Mutating a minibinder against a fish B30.2/SPRY domain

The target is a B30.2/SPRY domain-containing protein from ray-finned fish (Actinopterygii).

Target sequence: NMSVLMCFPATAERENRKKAELQSVQQFAVDVTLDTDTAHPALILSDDGEQVRCSDVRKKLPDSPKRFNSCVNVLGKQSFSSGRFYFEVQVKGKTAWTVGVAKKSIDRKGNITLSPEDGFWTVWLRNGDEYMANDHHPVRLFLNQHPRKVGVFVDYEEGLVSFYDVEAADHLYNLHLAVVTLQKH

Starting binder: MELLALVSTQELGPKEQEKIYEEYKKQFEKAKDPKEKAKIYFQYQQQGGPEARKKMKELYKKELKK

Modelled complex:
Amino acid sequence: NMSVLMCFPATAERENRKKAELQSVQQFAVDVTLDTDTAHPALILSDDGEQVRCSDVRKKLPDSPKRFNSCVNVLGKQSFSSGRFYFEVQVKGKTAWTVGVAKKSIDRKGNITLSPEDGFWTVWLRNGDEYMANDHHPVRLFLNQHPRKVGVFVDYEEGLVSFYDVEAADHLYNLHLAVVTLQKH
Amino acid sequence: MELLALVSTQELGPKEQEKIYEEYKKQFEKAKDPKEKAKIYFQYQQQGGPEARKKMKELYKKELKK
């Protein structure tokens, strides 16, 4: 019954591995700027396209094929089709948010289902404490602490979308790009 | 396939929550099989505010009792 003596070295090694994994994916960091042409009218973007908040008053914006008209979302301008890429989103102080990636080809209008089958791979927070991954169906996540910054990593070769709590160096969840495709097999 | 970053921050007012619940209800009642109904329920949980999510859950629980 000497389990206590083995805990401390394993814990330190685990924390070092988590930091190394995060550092590894951070090598693939890309700049992401948000595309005001896709933004739902309730969203206000900063001039540099790097910050977004929800407004009490909807902006009068031109309707266009690219713009979300019902779901309160905005897309990044940069698109990726191969390799590996990583970006971070600050979510500190928000009681509700969604972070992830979506196919460029997704439907932007009306009744949008937000699942991997429809081209979305996301983690989200609602009500200040309900964390979910949007897998085949929503999956509840039980996090060690509230993330202040969320990292998103995509690896096309492995078919993975991975989510991280950047400040804690915690891996949060993996979603599979190929799961939508492989479900036919 | 091309992927883009997606971000949302939502603080929906009562009218928007009501609107989203009505859209959910329409789609949920239109769906004919339990698998489709479950898909609609789980995906709409992401879109609604607290009051809309509560009403969505109540409707879903009613269907499960049938």

All structures and binding outcomes here come from computational prediction, and none has been measured.

1. What does L4F do to target engagement? Prediction: probably no change. Leu4, in the binder's strand, lies against the target's Leu75, Ser79 and Lys104 and shares a backbone hydrogen bond with Ala102. Phe4 keeps all of this and also reaches Lys77 and Gln78. The extra reach brings no evident benefit, so the starting design remains the template, the best design so far, on which the next mutant is built.

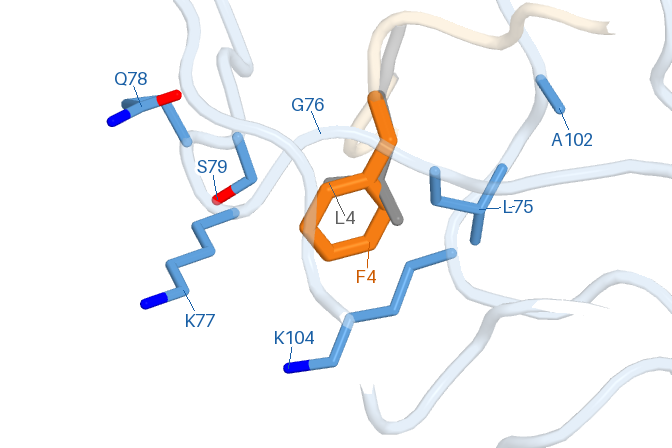
L4F near the target's Leu75, Ser79 and Lys104, with the old side chain in gray, the new one in orange and target residues in blue. Only one of the repeated predictions is pictured each time, with dashes for its possible hydrogen bonds; the text follows the consensus of the predictions, so the two can differ.

2. Would Q10G make the binder worse or better at binding? Prediction: better. Gln10, in the loop just past the binder's strand, rests against the target's Arg126. Gly10 gives that up and forms a backbone hydrogen bond with the target's Ala96. The binder's Glu11 also settles against Ala96, while its Tyr24 meets the target's Asn111 and its Gln43 bonds to Thr113. Glycine's small size and flexibility plausibly let the loop lie closer. This mutant becomes the template.

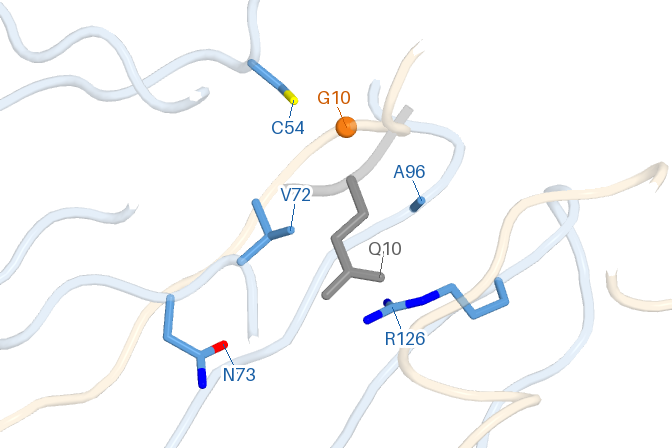
Q10G with the target's Val72, Ala96 and Arg126.

3. How does L4F/K19R affect binding strength? Prediction: it is essentially unaffected. Phe4 again extends to the target's Lys77 and Gln78. In the binder's first helix, Lys19 has no consistent contact, whereas Arg19 sits near the target's Arg58. That pairing of positive charges carries no clear net cost in this mutant, and the template stays.

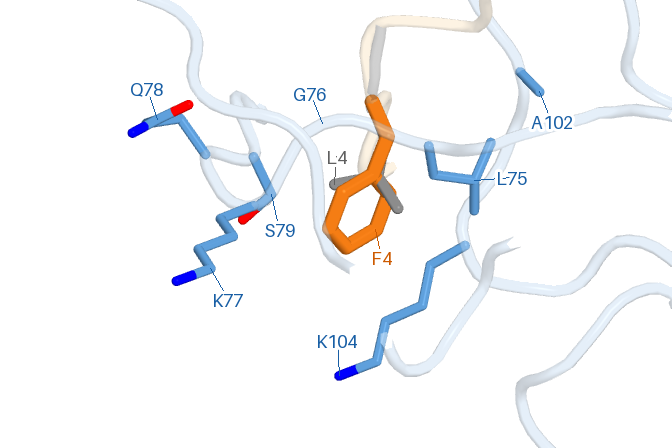
L4F beside the target's Leu75, Lys77, Gln78 and Ser79.

4. What happens to predicted affinity with G10Q/Y24F? Prediction: it falls. The restored Gln10 touches the target's Val72 and Arg126, but the backbone bond to Ala96 disappears, as does the packing of the binder's Glu11 and Leu12. In the first helix, Phe24 loses the contact Tyr24 has with the target's Asn111. Undoing the helpful glycine is a likely cause, though Y24F may contribute. Neither mutation is kept.

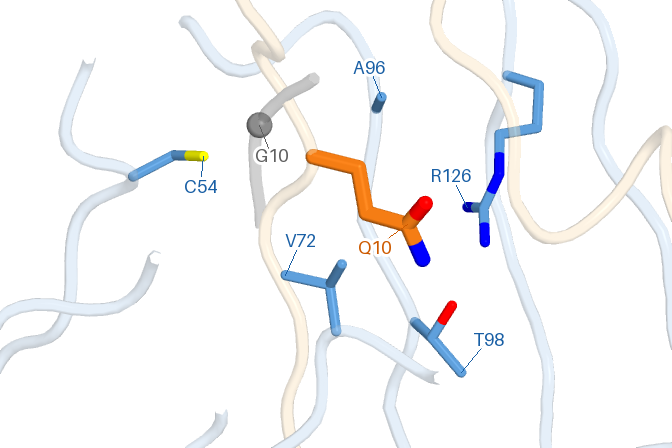
G10Q with the target's Val72, Ala96 and Arg126.

5. Does G13Q alter target engagement? Prediction: probably not. The binder's loop residue Gly13 only grazes the target's Asp56, while Gln13 leans on it and hydrogen-bonds to its backbone. Meanwhile, the contacts that the binder's Glu11, Tyr24 and Gln43 gained with Q10G drop away. Gains and losses may cancel, and the template is unchanged.

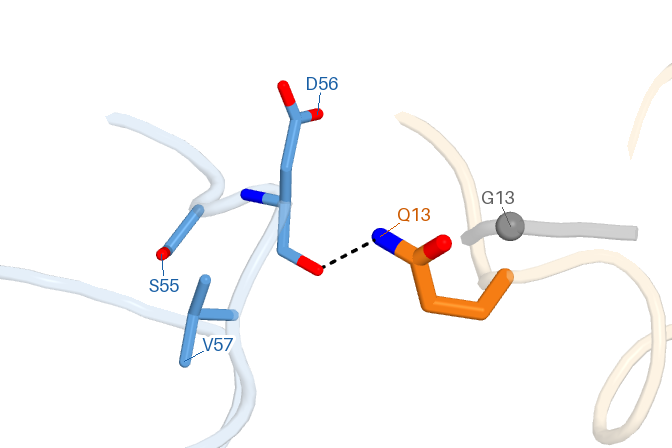
G13Q next to the target's Ser55, Asp56 and Val57.

6. Would L12S/F42E bind better or worse? Prediction: worse. In the template, the loop's Leu12 covers the target's Val72, and Phe42 in the second helix sits against the target's Pro138. Ser12 merely brushes Cys54, and Glu42 scarcely reaches His137 and Pro138. Both mutations replace hydrophobic packing with a polar group that finds little to do. That probably explains the drop, although their shares cannot be separated. The mutant is discarded.

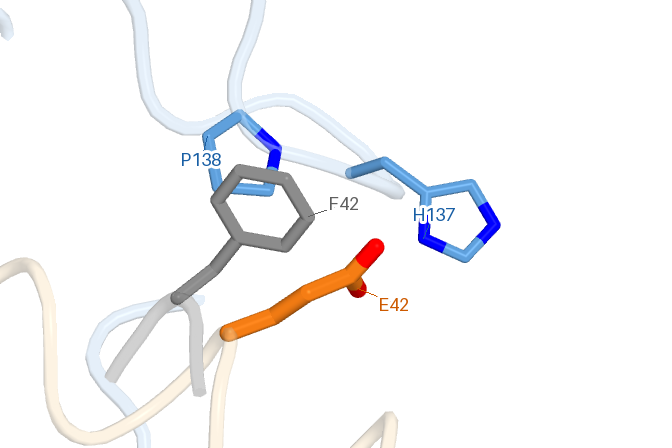
F42E by the target's His137 and Pro138.

7. What is the impact of E11M on binding strength? Prediction: it decreases. Like Glu11, Met11 contacts the target's Ala96, and it adds Arg126. In the binder's third helix, Arg53 trades its hydrogen bond to the target's Asn127 for a salt bridge with Glu130. These contacts do not obviously explain the loss, though an acidic residue may suit a loop near the positive Arg126 better than methionine does. The template keeps Glu11.

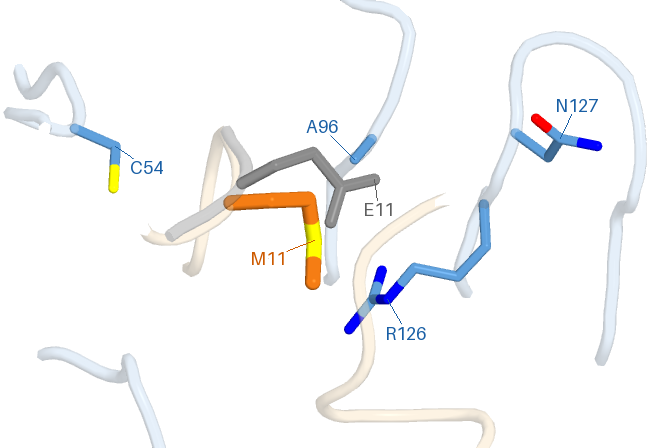
E11M with the target's Ala96, Arg126 and Asn127.

8. How does predicted affinity respond to G10D/Y24F? Prediction: it falls. Asp10 preserves the backbone bond to the target's Ala96 and adds a salt bridge to Arg126, while Phe24 again lets go of Asn111. A lost Ala96 bond therefore cannot explain both position 10 setbacks. A side chain here may strain the loop, or Y24F, present in both mutants, may be responsible. The template stays.

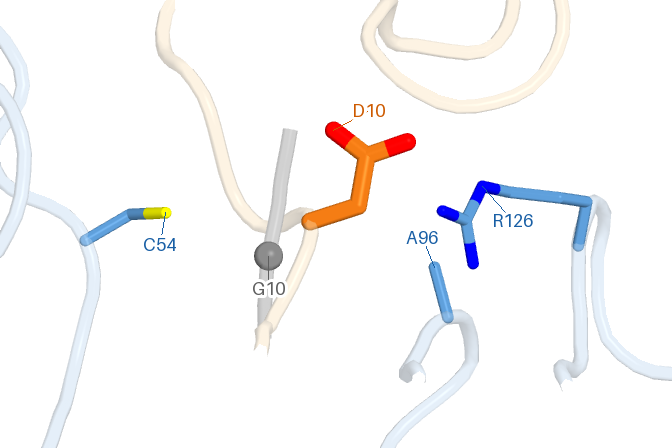
G10D with the target's Cys54, Ala96 and Arg126.

9. What does L12F/Q46N mean for target engagement? Prediction: probably weaker engagement. Phe12 touches the target's Val72, as leucine does. In the second helix, the shorter Asn46 still packs against the target's Leu114 and Trp124, but swaps Gln46's hydrogen bond to Asn134 for bonds to Thr98 and Arg126. The binder's Tyr24 contact and Gln43 hydrogen bond also go. The helices may sit less well, but neither mutation can be singled out, and both are dropped.

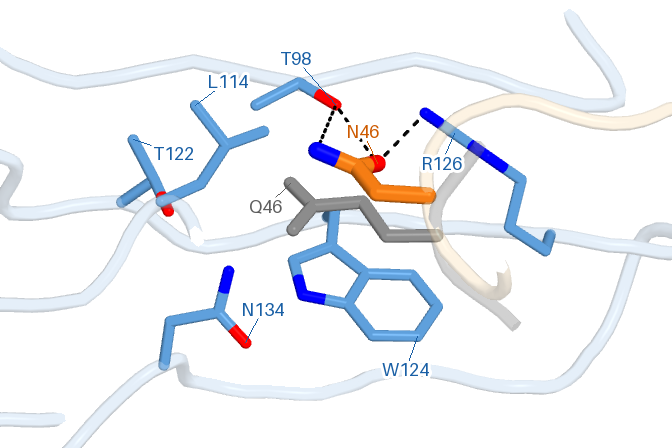
Q46N among the target's Thr98, Leu114, Trp124, Arg126 and Asn134.

10. Is the binder better or worse with A5W? Prediction: neither. The strand's Ala5 points toward the target's Val32 and Phe87. Trp5 keeps the backbone bond to Gly76 and reaches much further into this hydrophobic region, including Phe80, Phe85, Val101 and Val154. The contacts do not reveal why so much added packing yields no gain. The template retains Ala5.

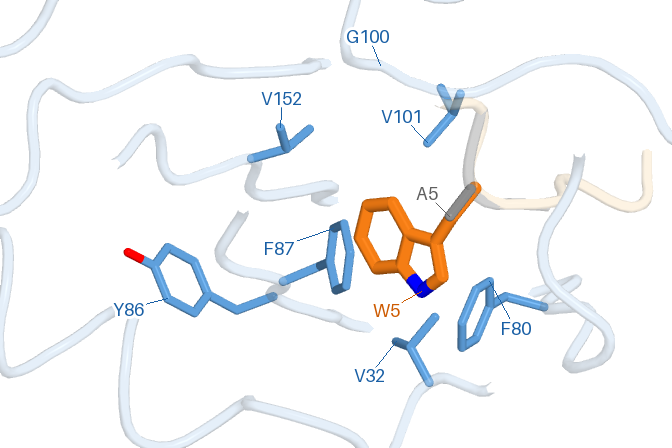
A5W amid the target's Val32, Phe80, Phe87 and Val101.

11. How does E11D/Q45Y affect binding strength? Prediction: it increases. Asp11 keeps the negative charge but largely withdraws from the target's Ala96. In the second helix, Tyr45 maintains Gln45's contact with the target's Trp124 and adds hydrogen bonds to Asn127 and Glu130. The binder's Tyr44 also engages Asn111, as Tyr24 releases it. An aromatic ring with a polar tip seems well suited to a tryptophan with polar neighbors, but Asp11 may share the credit. Both mutations enter the template.

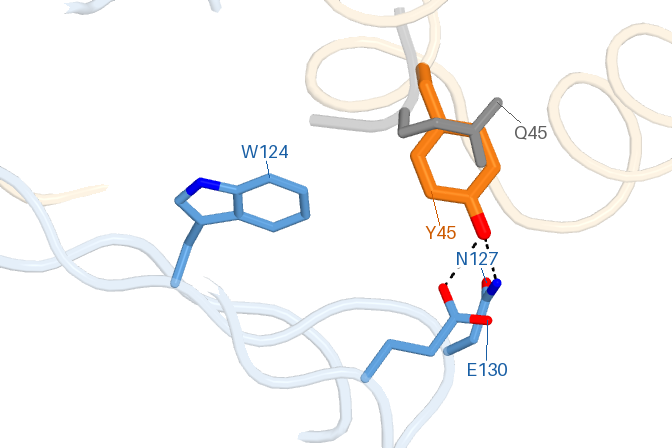
Q45Y with the target's Trp124, Asn127 and Glu130.

12. What change in predicted affinity follows R53H? Prediction: it falls. The binder's Arg53 lies along the target's Arg126 and Asn127, hydrogen-bonding to the latter. His53 keeps that bond and removes the close pairing of like charges, but loses the packing. The binder's Tyr45 also loses its bond to Asn127, and Tyr44 leaves Asn111. Arginine's reach seems to be worth more than any repulsion costs, so Arg53 stays.

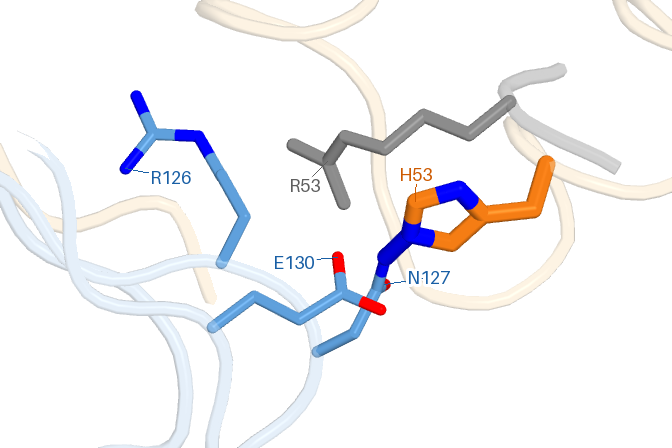
R53H near the target's Arg126, Asn127 and Glu130.

13. Does F42Y/Q46L shift target engagement? Prediction: probably not. Tyr42 rests on the target's Pro138 just as phenylalanine does. Leu46 cannot form glutamine's hydrogen bond to the target's Asn134, but it packs against Leu114, Trp124 and Arg126. Hydrophobic contact may make up for the missing bond. The template is unchanged.

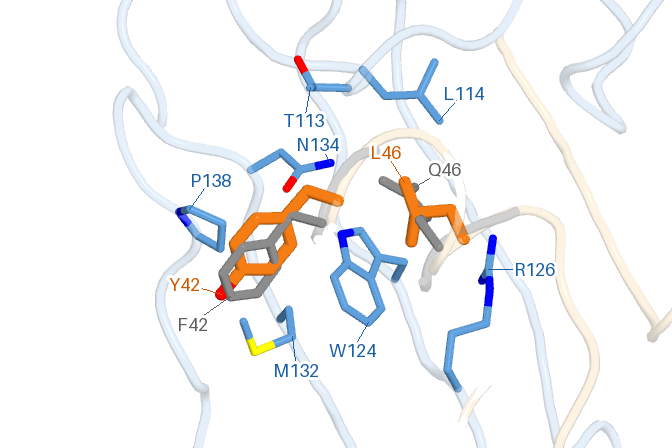
F42Y/Q46L with the target's Leu114, Trp124, Arg126, Asn134 and Pro138.

14. Would M1F/Y45F bind worse or better? Prediction: about the same. At the binder's N-terminus, Phe1 reproduces methionine's contacts with the target's Lys103, Tyr156 and Leu177. Phe45, lacking a hydroxyl, loses the hydrogen bonds to Asn127 and Glu130 but packs against Trp124, Arg126 and Glu130. Unless Phe1 masks a loss, the ring at position 45 appears to matter more than its hydroxyl. Neither mutation is adopted.

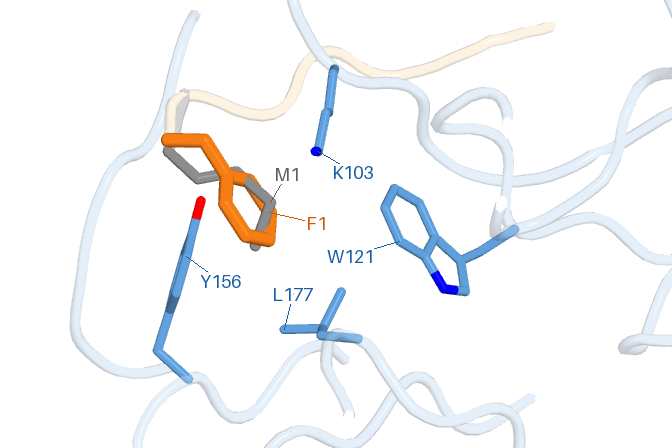
M1F by the target's Lys103, Trp121, Tyr156 and Leu177.

15. What is the impact of E23Q on binding strength? Prediction: it is essentially unaffected. In the binder's first helix, Glu23 hardly meets the target's Asn111, whereas Gln23 hydrogen-bonds to it. Such a bond may add little when water can satisfy the same groups. The template stays.

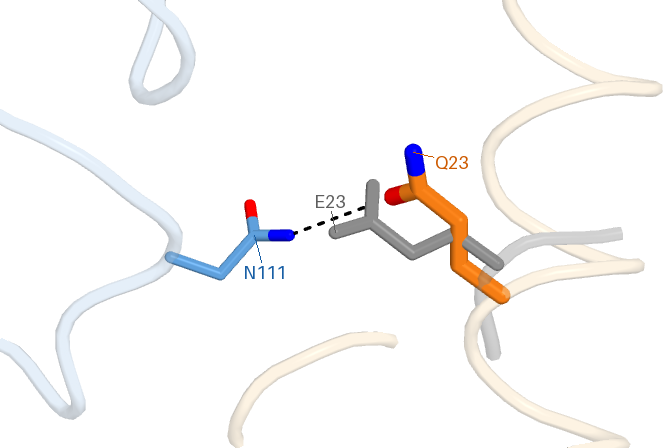
E23Q beside the target's Asn111.

The best design is mutant 11, which carries Q10G/E11D/Q45Y. It is predicted to bind far better than the starting design, and its interface is modelled with confidence.

Final binder: MELLALVSTGDLGPKEQEKIYEEYKKQFEKAKDPKEKAKIYFQYYQQGGPEARKKMKELYKKELKK

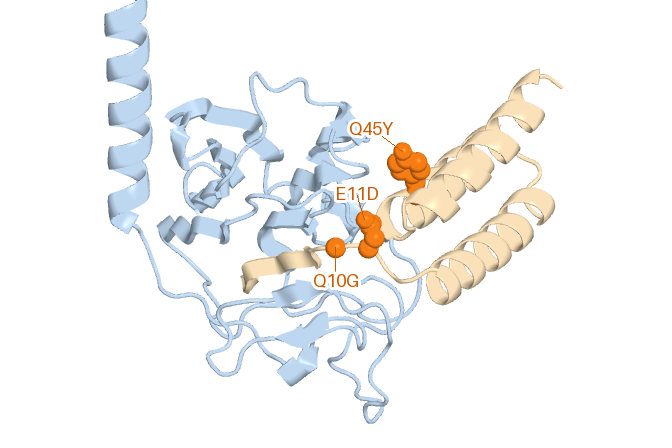
The final complex, with the target in pale blue, the binder in pale orange and side chains that differ from the start as orange spheres.

So what does this target want? The predictions favor a binder whose first residues lie along the target's strands, with backbone hydrogen bonds running from position 2 through position 10. Hydrophobic side chains at binder positions 1 and 3 to 6 accompany that pairing, although extra bulk at 1, 4 or 5 brings no predicted gain. In the following loop, the favored residues are glycine at 10, an acid at 11 and leucine at 12, over the target's Val72.

In the binder's second helix, the predictions favor aromatic rings at 42 and 45, against the target's Pro138 and Trp124, with glutamine or leucine at 46. In the third, they favor the long Arg53 beside the target's Arg126 and Asn127.

They argue against methionine at 11 and histidine at 53. From paired mutations only, they also caution against side chains at 10, Y24F, polar replacements at 12 and 42, and L12F/Q46N. An added hydrogen bond at 13 or 23 is not enough to improve predicted binding.